# Substitutions in a nanobody against a histidine kinase

The target is a histidine kinase from Actinomycetota, possibly a single domain of it.

Target sequence: MLTDRGLDAAVSGLAERCPVPVAVDIDVDPRPPGAIETAAYYVVAESLTNVGKHAGARSAAVEIHRDGPQLSIEVRDDGHGGASRTPGSGLEGLAQRVEALDGSLTIASPPGGPTIVRAELPCAS

Starting nanobody, numbered sequentially: QVQLVESGGGLVQAGGSLRLSCAASGSVFSKYSSGWYRQAPGKQRELVAAILKRGLTRYADSVKGRFTLSRDNAKNTVYLQMNSLKPEDTAVYYCNVGVEEVYWGQGTQVTVSS

The two are predicted to dock like this:
Amino acid sequence: MLTDRGLDAAVSGLAERCPVPVAVDIDVDPRPPGAIETAAYYVVAESLTNVGKHAGARSAAVEIHRDGPQLSIEVRDDGHGGASRTPGSGLEGLAQRVEALDGSLTIASPPGGPTIVRAELPCAS
Amino acid sequence: QVQLVESGGGLVQAGGSLRLSCAASGSVFSKYSSGWYRQAPGKQRELVAAILKRGLTRYADSVKGRFTLSRDNAKNTVYLQMNSLKPEDTAVYYCNVGVEEVYWGQGTQVTVSS
């Protein structure tokens, strides 16, 4: 799906499988390089899995957009918060994968929420 | 550091309206997601409304159709228009913005009498 149809289709599929309503806004033209698309997909997939499993959220939102040489991803939920980058966690693994592509990942998740996962990925080449 | 200052709270009769404002110390609302939470005495803080960087909005079910979130990026301000207020809307309302962490204002009290 991702390879054939890009992020819009792949992320919309993730959103449909999420147990809470997910609003999606994706604008990624021109299409990012494959490794960048895969990382962005993984950011959304992991974040929405956490929404379904752990957040106690009633809704989530996903924005992905390309602004020149940068791809920006944000996933925000209205759950109970408390997520962090601890060693061995899925969020730490996610951050390491993003950083390996010279990107950055920020996770803001105070007790009581919200949880905001934001990634920036370079896609100029 | 981001500083957020809420205003516009007060006492209002049920069925009335209030408009809350949240002014930021810098140009953050065009770059980062933000929103409004509220906390009633003895309860946990809960979502009211959120807006993401590109304008995608979310509302709590209890306020849909009554509350409208908007922003004015030129004034570094987000707004919450609250119509058809009910006693259960009584709470301290906090705005927030998500940068490297979530920054909160000090809150503004909204009291809705029956």

Every structure and binding outcome described here is computed rather than measured.

## L52K

Should the L52K variant be considered a downgrade from the starting design?

Prediction: Yes, a large downgrade. In the binder's CDR2 loop, Leu52 rests against target Ala61, Glu63, Glu74 and Arg76. Lysine yields no reliable pose, suggesting that this spot needs nonpolar packing despite the nearby glutamates.

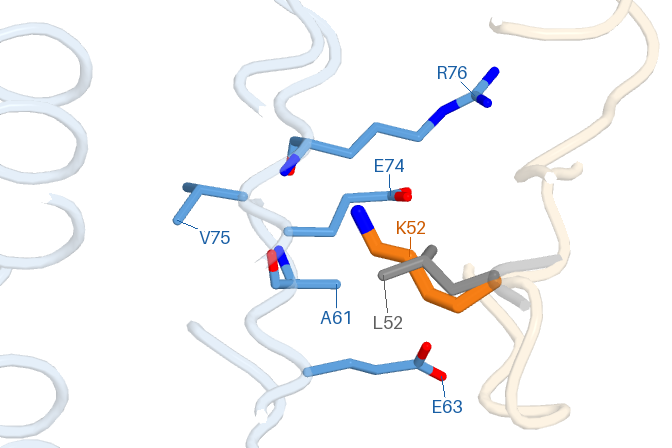
L52K overlaid on the earlier pose, with the old side chain gray, the new one orange, and target residues including Glu63, Glu74 and Arg76 blue. These views use one predicted model apiece and draw its polar contacts as dashes; some don't hold up in repeat predictions, and the text doesn't count them.

## K53Y

What consequence does K53Y have for binding?

Prediction: Modelled binding becomes stronger, making this variant the current lead. Lys53 in CDR2 touches target His65 and forms a backbone hydrogen bond with target Glu63, whereas Tyr53 bonds to target Glu74. Binder Gly55 takes up a bond to Glu63, and binder Lys31 gains a salt bridge with target Glu120. Other contacts disappear, so the benefit may reflect a broader resettling.

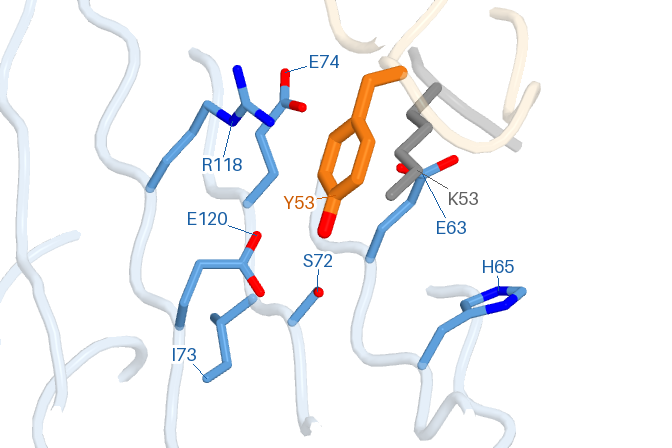
K53Y beside target Glu63, His65 and Glu74.

## V102Y

Would V102Y hurt how the binder sticks to the target?

Prediction: Yes, it is expected to hurt badly. Val102 in CDR3 lies against target Ala108, Pro110 and Pro114. With tyrosine the binder cannot be placed reliably, perhaps because the ring is too large for this nonpolar patch.

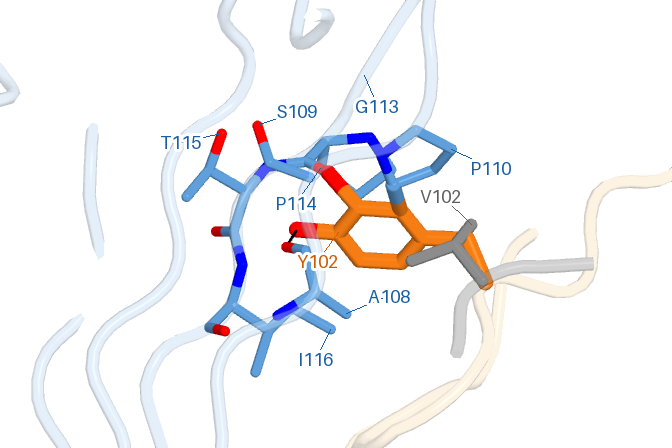
V102Y beside target Ala108, Pro110 and Pro114.

## L56R

After L56R, does the binder attach better than before?

Prediction: No, it is predicted to attach far less well. Leu56 in CDR2 contacts target Ala23, Asp25 and Glu63, with a backbone hydrogen bond to the last. Arginine could in principle pair with those acids, but no dependable complex emerges. Leucine's nonpolar packing probably matters more.

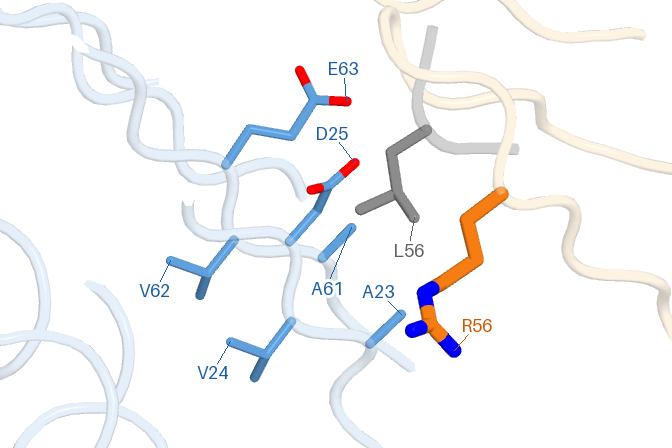
L56R beside target Ala23, Asp25 and Glu63.

## R58M

Is the R58M variant a downgrade from the current lead?

Prediction: No, an upgrade, and it is carried forward. The binder's Arg58, in CDR2, touches target Ala23 and hydrogen-bonds to the backbone of target Ala60. Methionine instead lies across target Ser59, Ala60, Ala61 and Arg76. Its flexible, uncharged chain seems to suit these small residues well enough to outweigh losses elsewhere, including binder Lys31's salt bridge.

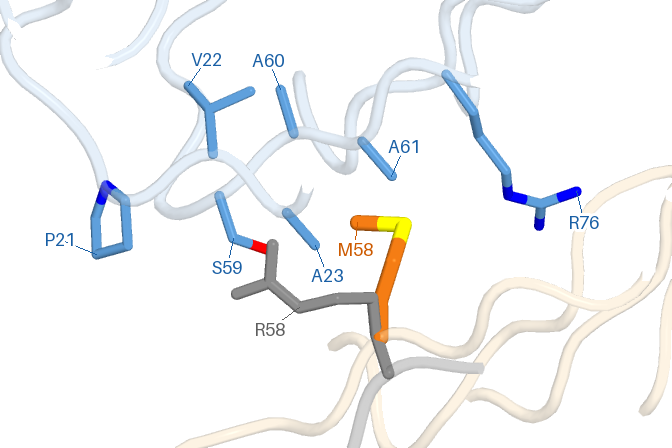
R58M beside target Ser59, Ala60, Ala61 and Arg76.

## L52K and R54K

What do L52K and R54K together do to binding?

Prediction: Computed binding becomes much weaker. In the current lead, Leu52 retains its packing, while Arg54 in the same loop contacts target Glu63 and His65. The double variant has no trustworthy pose. L52K already had that effect alone, so little can be learned about R54K.

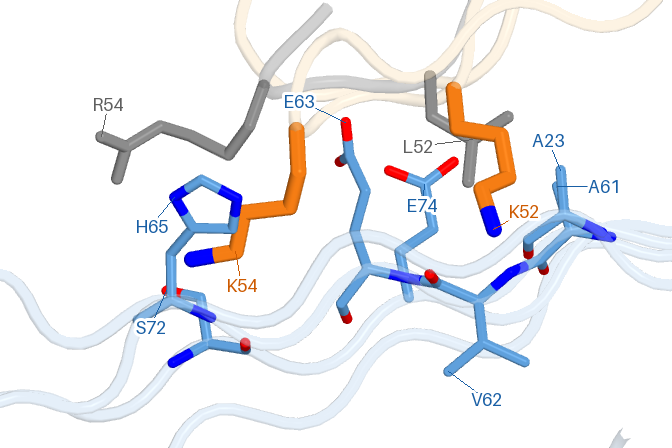
L52K and R54K overlaid on the earlier pose, near target Glu63, His65 and Glu74.

## L52F

Would L52F weaken the binder's hold?

Prediction: Yes, a sharp weakening is predicted. Phenylalanine touches the same target residues as leucine, but backbone hydrogen bonds vanish between binder Tyr53 and target Glu74, and between binder Gly55 and target Glu63. The larger ring may push CDR2 away from the target's strands.

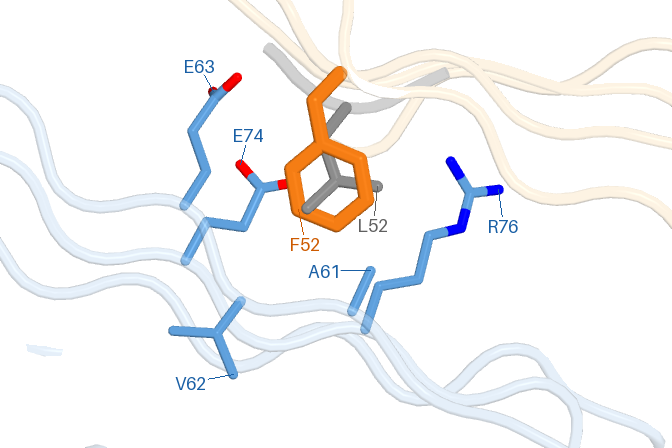
L52F beside target Ala61, Glu63, Glu74 and Arg76.

## M58R and G98A

Could you say whether the binder attaches better after M58R and G98A?

Prediction: No, modelled attachment is much poorer. Restoring arginine trades methionine's broad packing for contact with target Ala23. In CDR3, Ala98 presses on target Ile116, which glycine only grazes, while binder Val102 loses contact with target Pro114. Undoing R58M probably contributes, but the share due to G98A is unresolved.

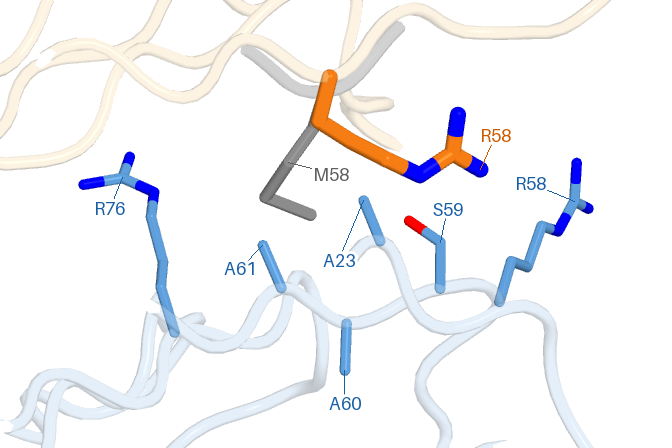
M58R beside target Ala23, Ser59, Ala60 and Ala61.

## S33M and M58Y

Should the variant with S33M and M58Y count as a downgrade?

Prediction: Yes, a severe one, with no convincing docked arrangement. In the current lead, Ser33 in CDR1 hydrogen-bonds to target Glu74 and Arg76, and Met58 covers the patch around target Ala60. Losing the serine hydroxyl or adding a rigid ring could each be responsible.

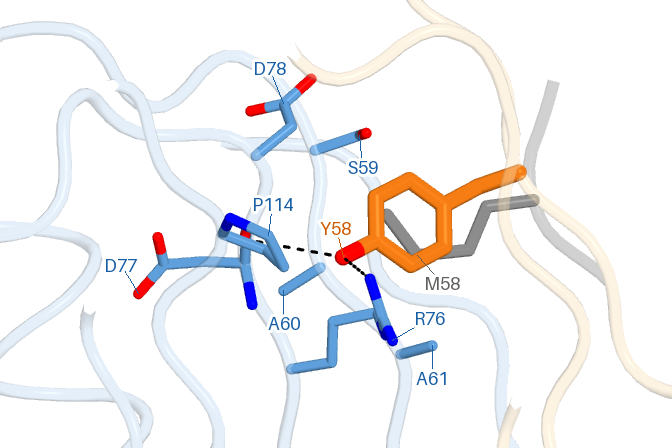
M58Y beside target Ser59, Ala60, Ala61 and Arg76.

## V102I

How does V102I affect binding?

Prediction: Expected binding is essentially unchanged, and the current lead keeps valine. Isoleucine preserves the contacts with target Pro110 and Pro114 and also reaches target Ala108 and Ile116. The extra carbon seems tolerated, though the added contacts bring no evident benefit.

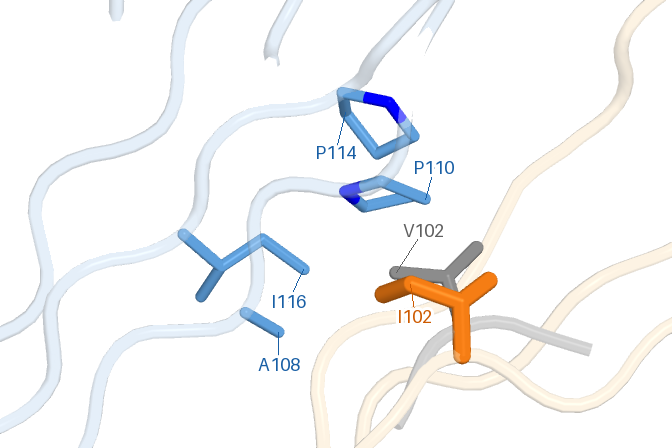
V102I beside target Ala108, Pro110, Pro114 and Ile116.

## Y53A and R54Q

Would Y53A and R54Q hurt how the binder sticks?

Prediction: No, they are expected to help greatly, and both enter the current lead. Ala53 keeps the backbone hydrogen bond to target Glu74 but gives up tyrosine's contact with target Arg118, which binder Tyr32 now touches. Gln54 preserves arginine's backbone bond to target Glu63 and its packing against Glu63 and His65.

Backbone bonds need no particular side chain, which may be why both positions accept smaller ones. The contacts do not explain so large a gain, and neither substitution can be credited alone.

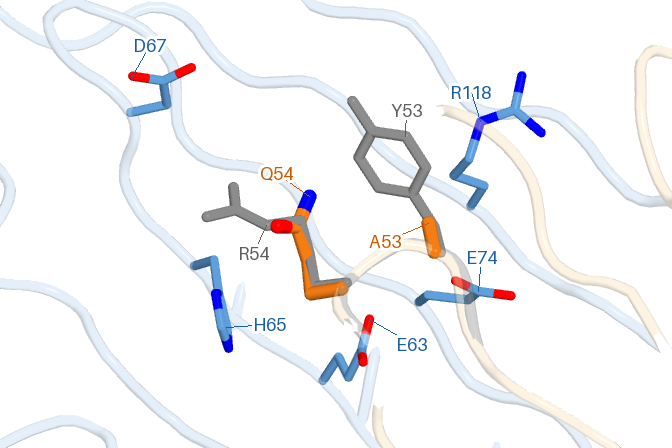
Y53A and R54Q beside target Glu63, His65, Glu74 and Arg118.

## L52Y

Does the binder attach better after L52Y?

Prediction: No, computed attachment is far worse. Leu52 still sits among target Ala61, Glu63, Glu74 and Arg76, and tyrosine leaves the binder without a credible placement. Alongside lysine and phenylalanine, this suggests that the site needs leucine's shape as well as its nonpolar character.

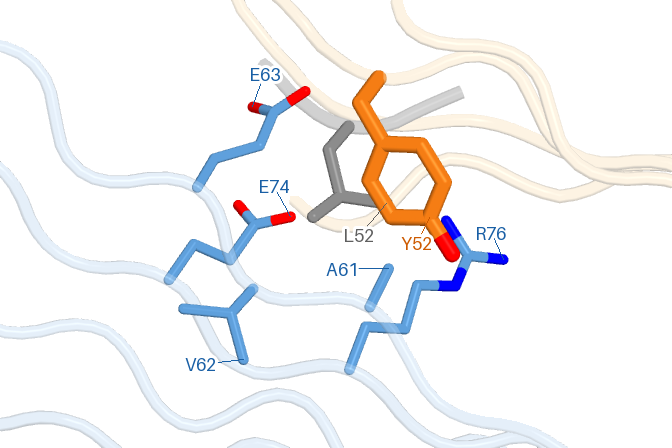
L52Y beside target Ala61, Glu63, Glu74 and Arg76.

## S33Y

Is S33Y a step down from the current lead?

Prediction: Yes, a long way down. Tyrosine reaches target Arg76, Pro114 and Ile116 but forfeits serine's hydrogen bonds to target Glu74 and Arg76. Binder Ala53 also loses its backbone bond. The new packing apparently cannot replace these polar interactions.

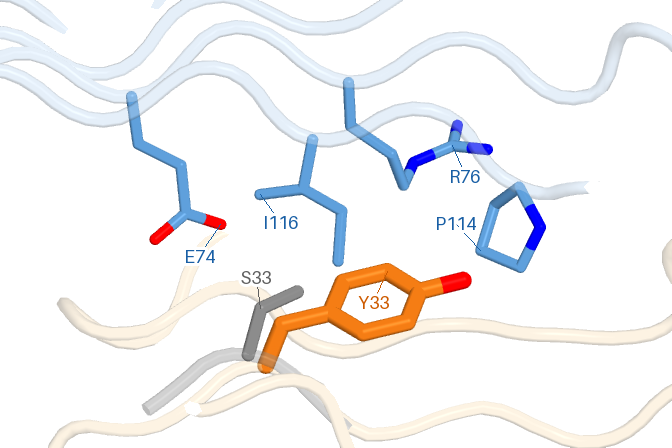
S33Y beside target Glu74, Arg76, Pro114 and Ile116.

## E101V

What consequence does E101V have for binding?

Prediction: Modelled binding stays about the same, and the substitution is not kept. Glutamate and valine at this CDR3 position both merely brush target Ala108, which probably explains why removing the charge matters so little.

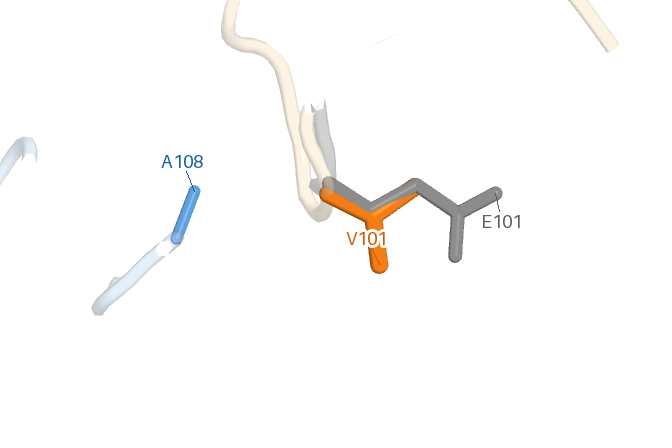
E101V beside target Ala108.

## V102L

Would V102L loosen the binder's grip?

Prediction: Yes, a weaker grip is predicted. Leucine keeps valine's contacts with target Pro110 and Pro114 and adds target Ala108, while binder Arg45 gains a hydrogen bond to the backbone of target Gly113. These gains do not explain the decline. The position may prefer side chains that branch next to the backbone, as valine and isoleucine do.

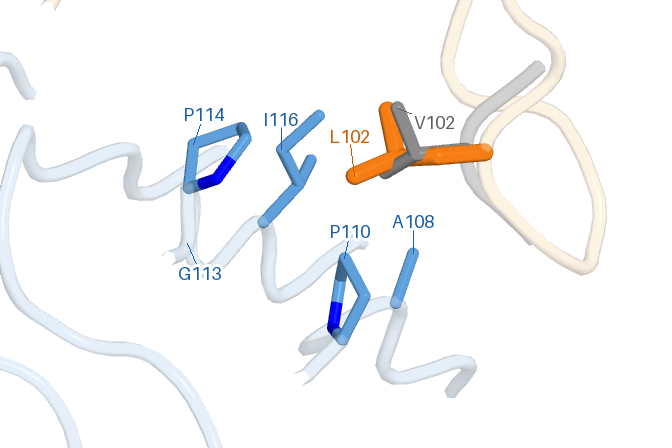
V102L beside target Ala108, Pro110 and Pro114.

## S33I

Could you say whether S33I improves attachment?

Prediction: No, the binder is expected to attach much less well. Isoleucine cannot form serine's side-chain hydrogen bonds and makes no lasting target contact. Binder Asn96 also loses its bond to target Arg76. A new salt bridge between binder Glu46 and target Arg58 apparently fails to compensate.

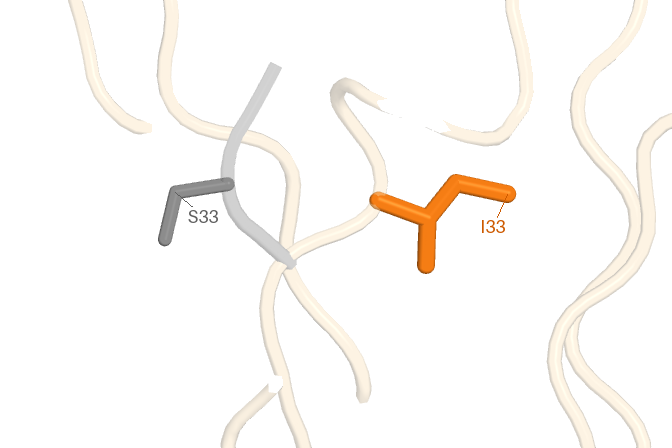
S33I with the old binder overlaid on the new pose and no target residue near enough to draw.

## What this target wants from a binder

The best design overall comes from the Y53A and R54Q variant. It differs from the start by K53A, R54Q and R58M, and is predicted to bind far better, with a confidently modelled interface.

Final sequence: QVQLVESGGGLVQAGGSLRLSCAASGSVFSKYSSGWYRQAPGKQRELVAAILAQGLTMYADSVKGRFTLSRDNAKNTVYLQMNSLKPEDTAVYYCNVGVEEVYWGQGTQVTVSS

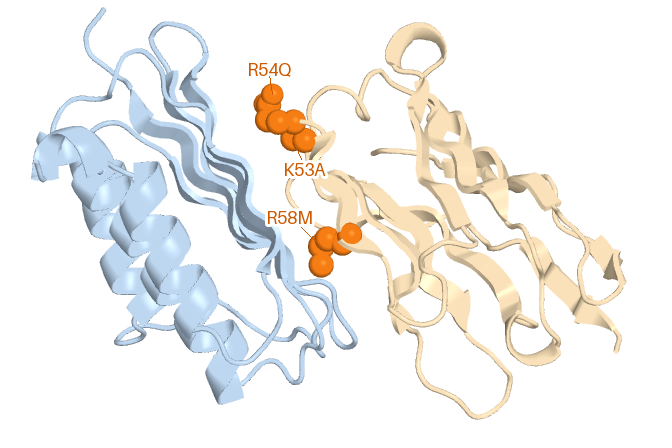
The final complex, with the target pale blue, the binder pale orange and the side chains that differ from the start as orange spheres.

The predictions favor a CDR2 that lies close against the target's strands, with binder positions 53 to 56 making backbone hydrogen bonds to target Glu63 and Glu74. Ala53 and Gln54 do well as a pair. Around them, binder Leu52, Leu56 and Met58 supply nonpolar, nonaromatic packing over target Ala61 and its neighbors.

They also favor a small hydrogen-bonding serine at binder position 33, facing target Glu74 and Arg76, with binder Asn96 bonding to the same arginine. Valine or isoleucine suits binder position 102, against target Pro110 and Pro114, and the binder's framework residues Tyr37 and Trp104 also contact Pro114.

The predictions argue against lysine or aromatic rings at binder position 52, arginine at 56 or 58, bulky replacements at 33, and tyrosine or leucine at 102. Although this target face carries several acidic residues, the favored side chains at the tested CDR2 positions are all uncharged.